A nanobody against an archaeal lipoate-protein ligase

A methionine, with its flexible, sulfur-bearing side chain, lies among the helices and loops of a site on the lipoate-protein ligase of a Desulfurococcaceae archaeon. A nanobody is modelled against this site. Its structures and its changes in binding are all predictions, and none comes from measurement.

Target sequence: MAHGYSRGENLKTYSVTLRFTKTVKLDVVFTESCAIEDVQISGDFFVYPEEALEVLENMLKGCSTTKCVEEAFSSIRKATILGFDLDSLRNKVVEALSTCSSHLPG

Starting nanobody: EVQLLESGGGLVQPGGSLRLSCAASGRTSSIQSVGWFRQAPGKGREFVATIVLLFGVTYYGDSVKGRFTISRDNSKNTAYLQMNSLRAEDTAVYYCAANTRGHRGIEDPESYDYWGQGTQVTVSS

Co-folded model of the target and the binder:
């Protein structure tokens, strides 16, 4: 949902749920200032070592810039991933960040 | 709890080299990245280098690229900063920092939730 959470004052949160592949889903929640507050990647896929997904999710938390998102994804590029393409997932996160940022005041 | 201890600072002539060490103790398994920042008198903390521990991916500040190398020894919970071709402008207190949770970017000090006390590096010309 591109406009999941809105208050009458300012945009407080912005949630995105994406069907990335047939069985992979991306959920992102943004703060009022469009920093990533939470991210969850779920579905039917393989990631090794399994810590790589935790590192990715933790490093994405707090990101408010494309550079920050790219750093998070680059830090796990050597992980073995079957079931989704890491570069395509990064692009979806960047798109969500850009959409959130277009709602900021000024 | 994570504790960080820097060592290896000192006085060196321009063009010289130093190696800093950052030894981590406590709940070291929670550390995702270890970085170095530096602070010259009257200035804010400047990003120097970070290593993300899972695969050893490294990042460097523009002012130190090609001269400094960050590395780690997982068996000793220690990160190293090799500083070559030192300049007067590198004079600063160098701080080791660790990130155990989310971050706001590799270069942002607020990405790091544990800090050492610092070690002085002085490059005199």
């Amino acid at each position: 949902m591109a406009h999941g959470y809105s208050r009458g004052e300012n945009l407080k949160t912005y949630s995105v749920t994406l069907r990335f592949t047939k069985t992979v889903k991306l959920d992102v929640v943004f703060t009022e200032s469009c920093a990533i507050e939470d991210v969850q990647i779920s579905g039917d896929f393989f990631v090794y070592p399994e810590e790589a997904l935790e590192v990715l999710e933790n490093m994405l938390k707090g990101c408010s810039t494309t550079k920050c998102v790219e750093e998070a994804f680059s830090s796990i590029r050597k992980a073995t991933i079957l079931g989704f393409d890491l570069d395509s997932l990064r692009n979806k996160v960047v798109e969500a960040l850009s959409t959130c940022s277009s709602h900021l005041p000024g | 709890e994570v504790q960080l201890l820097e060592s290896g600072g000192g006085l060196v002539q321009p063009g010289g080299s130093l190696r800093l060490s950052c030894a981590a103790s406590g709940r070291t398994s929670s550390i995702q990245s270890v970085g170095w920042f530096r602070q010259a008198p009257g200035k804010g903390r400047e990003f120097v280098a970070t290593i993300v521990l899972l695969f050893g991916v490294t990042y460097y500040g523009d002012s130190v690229k090609g001269r400094f190398t960050i590395s780690r020894d997982n068996s000793k919970n220690t990160a190293y900063l090799q500083m070559n071709s030192l300049r007067a402008e590198d004079t600063a207190v160098y701080y080791c920092a660790a990130n155990t949770r989310g971050h706001r970017g590799i270069e942002d000090p607020e990405s790091y939730d544990y800090w050492g006390q610092g070690t002085q590096v002085t490059v005199s010309s």

Numbering runs sequentially along each chain and follows no antibody scheme. The nanobody's CDR2 loop lays Val52, Leu54 and Phe55 against a largely nonpolar surface, while CDR3 meets the target's Met59, the loop after it, and the charged Lys67 and Glu71. Each design is made from the best so far, called the template, and compared with it.

The first design puts arginine in place of Val52, which rests against target Met59 and Ser75. It ranks far lower, and no reliable binding arrangement emerges. A long, charged side chain probably fits poorly where a compact, nonpolar one sat.

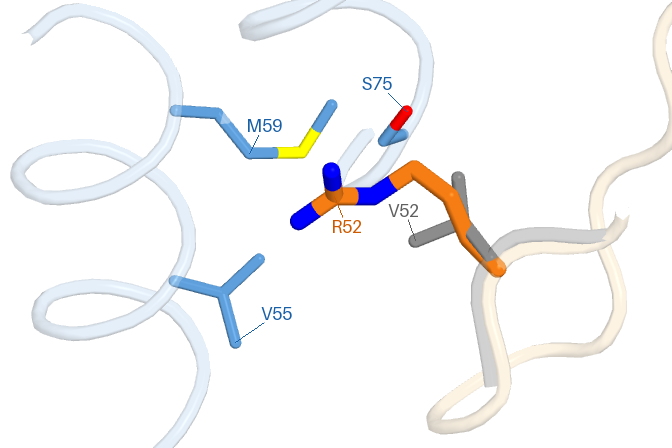
Arginine (orange) in place of Val52 (gray), with target Val55, Met59 and Ser75 in blue. The close-ups each come from a single predicted structure, whose polar contacts are dashed; the description keeps to bonds found in a majority of the models.

Leucine in place of Gly102 adds a side chain where CDR3 only brushes target Asn58 and Lys61. The predicted loss is large, and the nanobody cannot be placed with confidence. The loop may need glycine's small size or its backbone freedom.

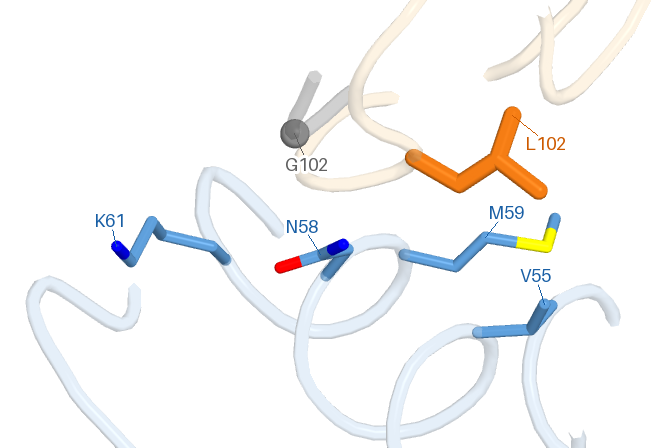
Leucine in place of Gly102, near target Asn58, Met59 and Lys61.

Three replacements come together: threonine in place of Val57, which touches target Ser75; glycine in place of Arg101, which grazes target Asn58; and aspartate in place of Glu107, which forms a salt bridge with target Lys67. The modelled interaction gets stronger, and all three enter the template. Thr57 keeps the packing, and both it and the nanobody's Tyr59 gain hydrogen bonds to the backbone of Ser75. Gly101 has no steady partner, and Asp107 preserves the salt bridge. The added bonds may help, but no replacement can be credited alone.

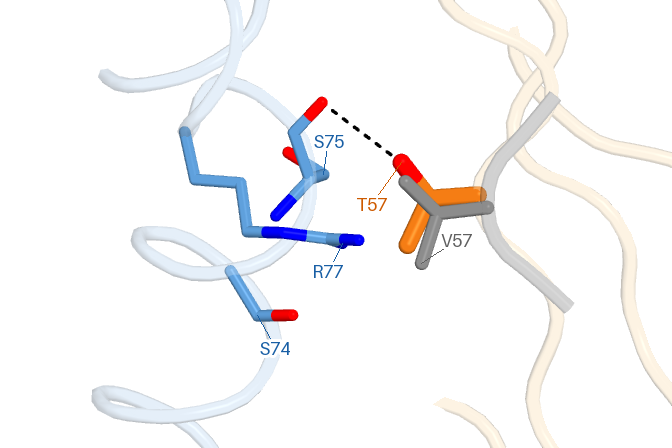
Threonine in place of Val57, beside target Ser74, Ser75 and Arg77.

Arginine in place of Leu54 alters a CDR2 residue lying against Glu51, Ala52 and Val55 of a target helix. This design ranks lower. Arginine touches Glu51 and Val55 but forms no salt bridge, and the neighbouring Phe55 shifts from target Lys78 and Ala79 toward Ala52 and Val55. Despite the nearby acid, the patch seems to prefer a nonpolar partner.

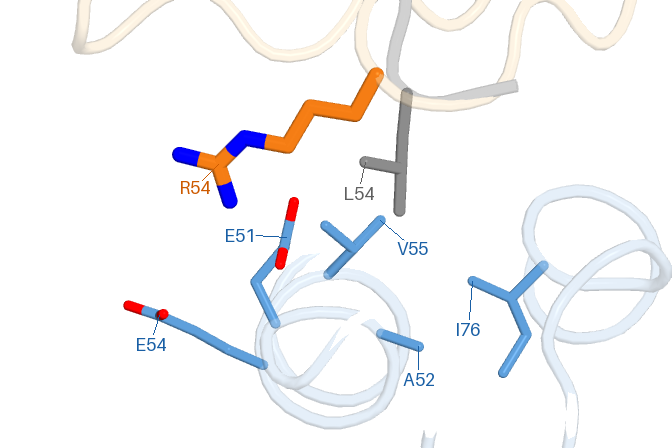
Arginine in place of Leu54, with target Glu51, Ala52 and Val55.

Tyrosine in place of Phe55 adds a hydroxyl to a ring set among target Pro49, Ile76, Lys78 and Ala79. The modelled interaction gets much weaker. The ring keeps Ile76 and Lys78 but loses Pro49 and Ala79, and the nanobody's Thr57 loses its hydrogen bond. A hydroxyl is costly to bury without a partner, which may displace the ring.

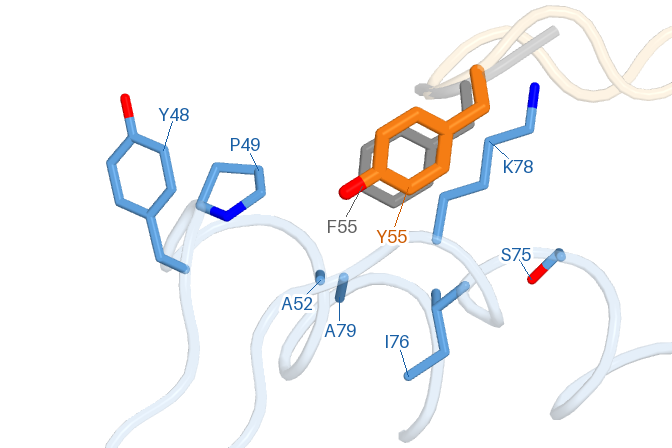
Tyrosine in place of Phe55, among target Pro49, Ile76, Lys78 and Ala79.

In CDR3, asparagine goes in place of Gly105, which lightly touches target Cys68 and Glu71. A predicted loss follows. Asparagine settles against Cys68, and the nanobody's Gln32 and His103 pick up target Asn58. However, His103 loses its backbone hydrogen bonds to target Lys61 and Cys63, and Thr57 loses its bond to target Ser75. The added side chain appears to push CDR3 out of register.

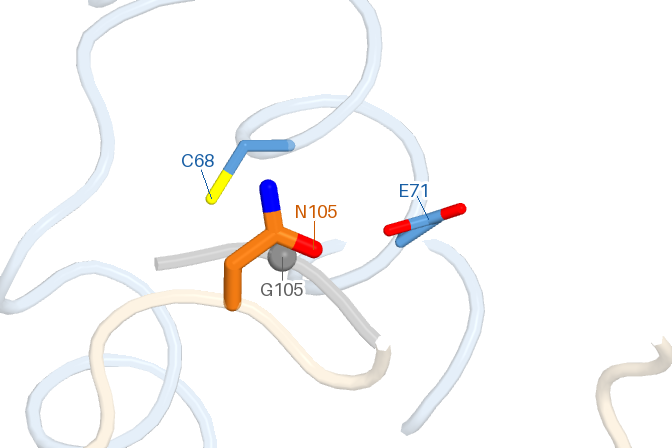
Asparagine in place of Gly105, next to target Cys68 and Glu71.

Another design combines tyrosine in place of Phe55, serine in place of His103 and tyrosine in place of Arg104. Phe55 occupies the patch around target Ile76, His103 lies on target Met59 and pairs with the backbone from Lys61 to Cys63, and Arg104 skims target Gly62 and Cys68. The combination ranks far lower and yields no dependable complex. Tyr55 is damaging by itself, so the share of the other two is unclear.

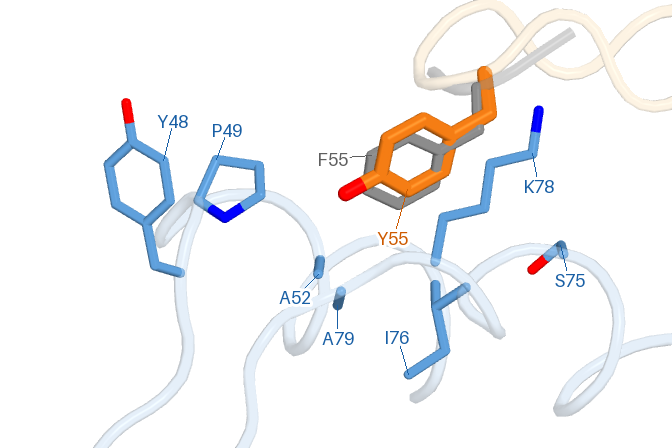
Tyrosine in place of Phe55, with target Tyr48, Pro49 and Ile76.

Arginine in place of Asp107 reverses the charge of the residue paired with target Lys67. The result is a large predicted loss, with the nanobody's position left uncertain. Exchanging an attraction for a repulsion is the likely cause.

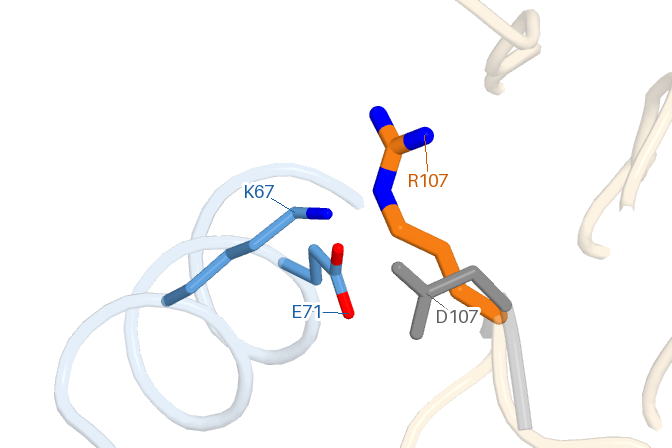
Arginine in place of Asp107, near target Lys67 and Glu71.

Phenylalanine in place of Ile106 changes a CDR3 residue that leans on target Glu71 and hydrogen-bonds to it through the backbone. The design ranks higher and becomes the template. Phe106 keeps those contacts and also reaches target Met59, probably covering it better with a broad ring. Elsewhere, the nanobody's Gln32, Tyr59 and His103 gain hydrogen bonds to target Asn58, Ser74 and Glu71 respectively, while Val52 leaves Met59 and Thr57 leaves Ser75.

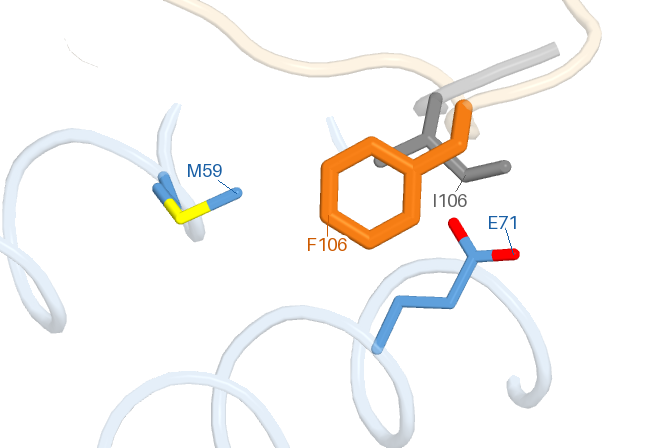
Phenylalanine in place of Ile106, with target Met59 and Glu71.

Lysine in place of Gly101 puts a long side chain at a position in faint contact with target Asn58 and Met59. The modelled interaction weakens sharply, and no trustworthy arrangement is found. The contacts do not explain this, particularly as the starting design accommodates arginine here.

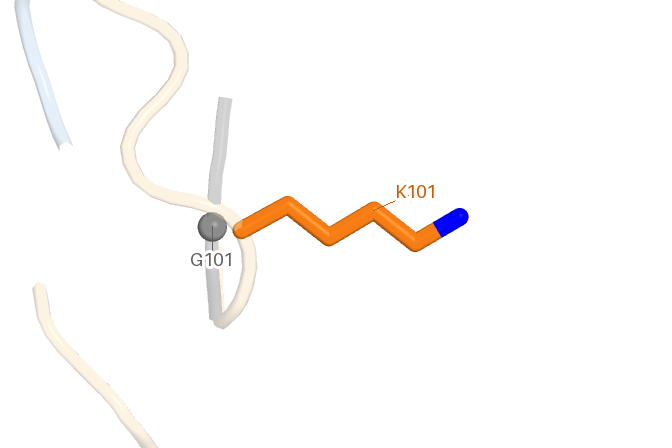
Lysine in place of Gly101, with no target residue close enough to be drawn.

Leucine in place of Val52 lengthens a side chain that now touches only target Ser75. It ranks lower. Leucine still meets Ser75, but nearby Leu54 parts from target Val55, suggesting that the extra bulk shifts CDR2.

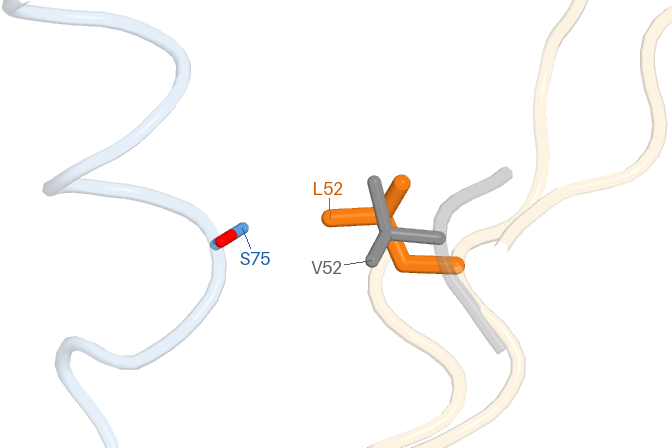
Leucine in place of Val52, beside target Ser75.

The next design has arginine in place of Gly101, tyrosine in place of His103 and isoleucine in place of Phe106. Gly101 hardly meets the target, His103 contacts its Met59, Lys61, Cys63, Cys68 and Glu71, and Phe106 covers its Met59 and Glu71. The predicted loss is large, with no well-defined complex. Arg101 and Ile106 both occur in the starting design, so suspicion falls on Tyr103, although this design does not isolate it.

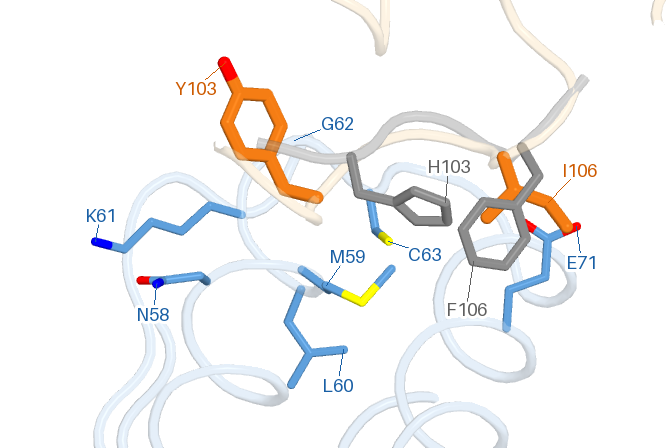
Tyrosine in place of His103 and isoleucine in place of Phe106, with target Met59, Lys61, Cys63 and Glu71.

Asparagine in place of Gly102, phenylalanine in place of His103 and serine in place of Gly105 change the same histidine along with the glycines that graze target Asn58 and Lys61, and Cys68 and Glu71. The modelled interaction gets weaker. Phe103 lies against target Met59, Cys68 and Glu71 but makes none of histidine's hydrogen bonds. Ser105 touches target Lys67, Asn102 scarcely reaches Lys61, and the nanobody's Gln32 releases Asn58. Lost hydrogen bonding is a plausible cause, though any of the replacements could contribute.

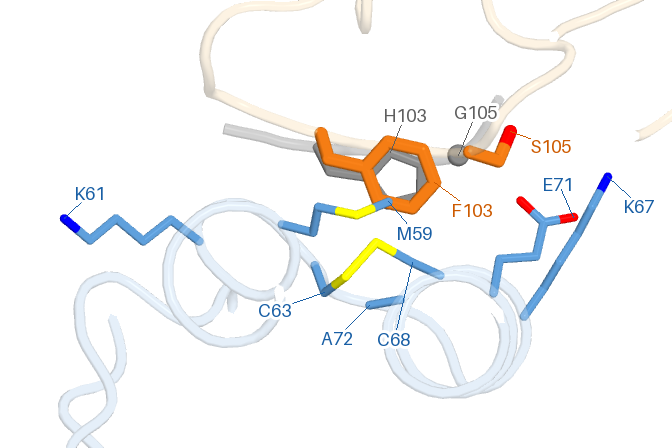
Phenylalanine in place of His103 and serine in place of Gly105, with target Met59, Lys67, Cys68 and Glu71.

Phenylalanine in place of the nanobody's Tyr59 removes the hydroxyl from a CDR2 residue hydrogen-bonded to target Ser74. This brings a predicted gain and is carried into the template. The ring now lies against target Glu71 and Ser74. Val52 regains target Met59, Thr57 regains target Ser75, and His103 bonds to the backbone of Met59. Giving up one polar contact seems to let the surrounding interface settle more closely.

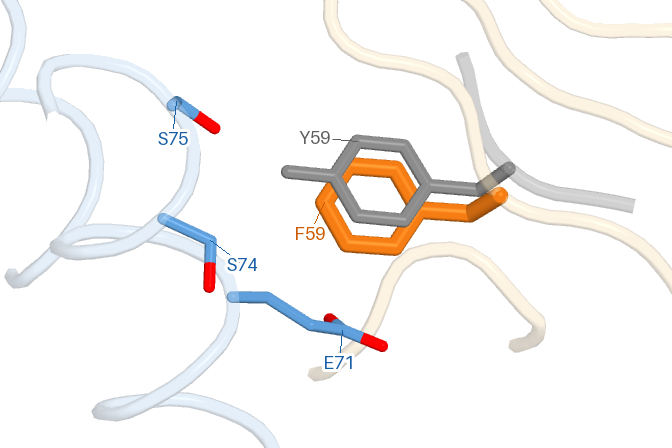
Phenylalanine in place of Tyr59, alongside target Glu71, Ser74 and Ser75.

Phenylalanine in place of Val52 brings a ring to the contact with target Met59 and Ser75. The design ranks far lower. Both contacts persist, but Leu54 again separates from target Val55. As with leucine at position 52, crowding is the likely reason.

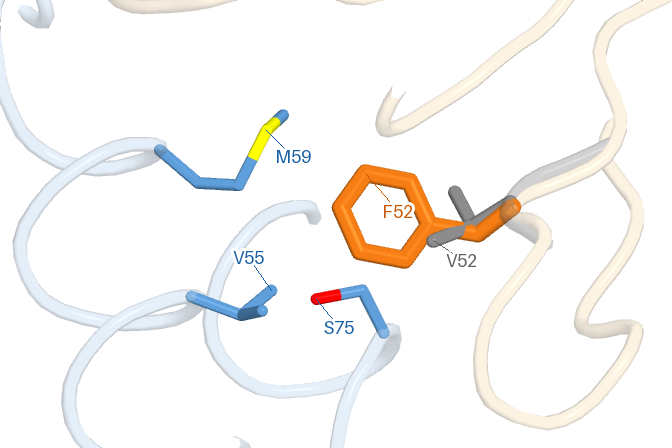
Phenylalanine in place of Val52, with target Val55, Met59 and Ser75.

Tyrosine in place of His103 is then tried alone. The histidine rests on target Met59 and Cys68 and hydrogen-bonds to Glu71 and the backbones of Met59, Lys61 and Cys63. The modelled interaction becomes far weaker. Tyrosine retains only the Met59 packing and the Lys61 bond, and a regained bond from Thr57 to target Ser75 does not compensate. The larger ring probably cannot reproduce the geometry of histidine's ring nitrogens.

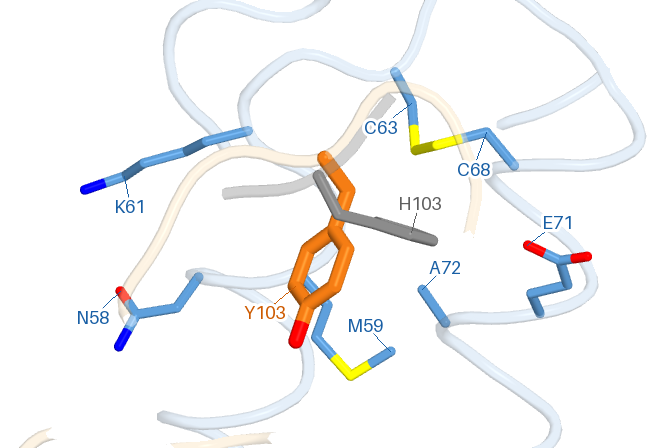
Tyrosine in place of His103, among target Met59, Lys61, Cys63, Cys68 and Glu71.

Tyrosine in place of Arg104 changes a residue in glancing contact with target Gly62 and Cys68. A large predicted loss results. Tyrosine lies against Gly62 and the rest of the interface holds, so the contacts leave the loss unexplained.

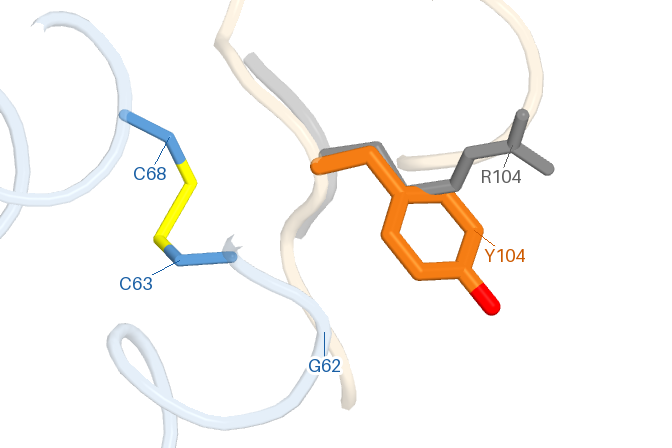
Tyrosine in place of Arg104, near target Gly62, Cys63 and Cys68.

Isoleucine in place of Thr57 makes the residue resting on target Ser75 larger and nonpolar. The ranking is essentially unchanged, and the template keeps threonine. Isoleucine extends to target Arg77 and Lys78 as well, but contact with these flexible, charged residues apparently adds little.

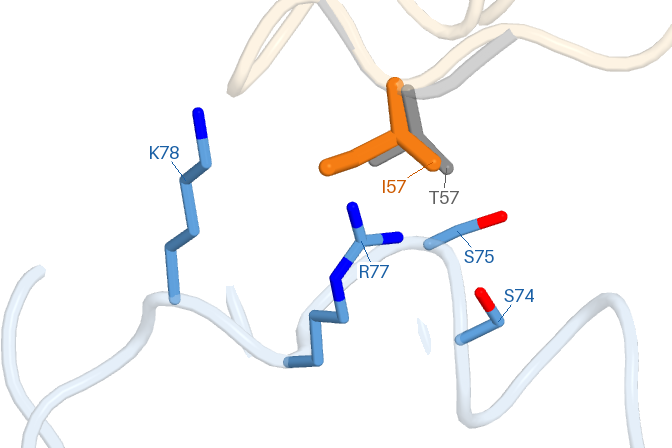
Isoleucine in place of Thr57, with target Ser75, Arg77 and Lys78.

The best design overall carries Thr57, Phe59, Gly101, Phe106 and Asp107. It ranks far higher than the starting nanobody, and its interface is predicted with confidence.

Final nanobody: EVQLLESGGGLVQPGGSLRLSCAASGRTSSIQSVGWFRQAPGKGREFVATIVLLFGTTFYGDSVKGRFTISRDNSKNTAYLQMNSLRAEDTAVYYCAANTGGHRGFDDPESYDYWGQGTQVTVSS

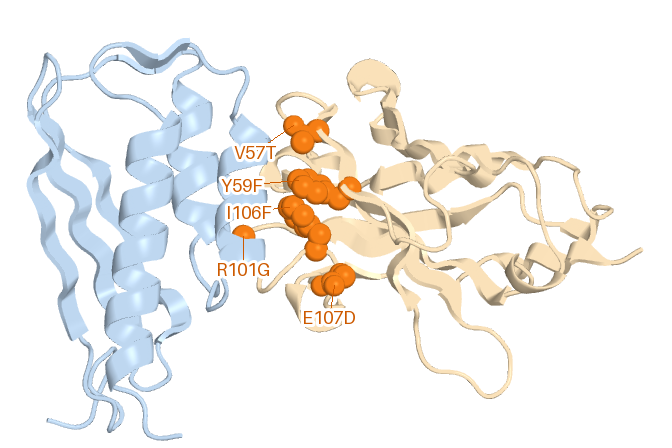
The final complex, with the target pale blue, the nanobody pale orange and the side chains that differ from the start as orange spheres.

Against this target, the predictions favor a closely fitted, mostly nonpolar CDR2: a small valine at 52, leucine at 54, and phenylalanine rather than tyrosine at both 55 and 59. Position 57 is more tolerant, accepting threonine or isoleucine. In CDR3 they favor histidine at 103, bonded to the target's Glu71 and to its backbone around Lys61, with phenylalanine at 106 over target Met59 and an acid at 107 facing target Lys67. Glycine is the safest choice at 101, 102 and 105, and arginine is best retained at 104. They disfavor added bulk at 52, arginine at 54 or 107, and tyrosine at 103 or 104.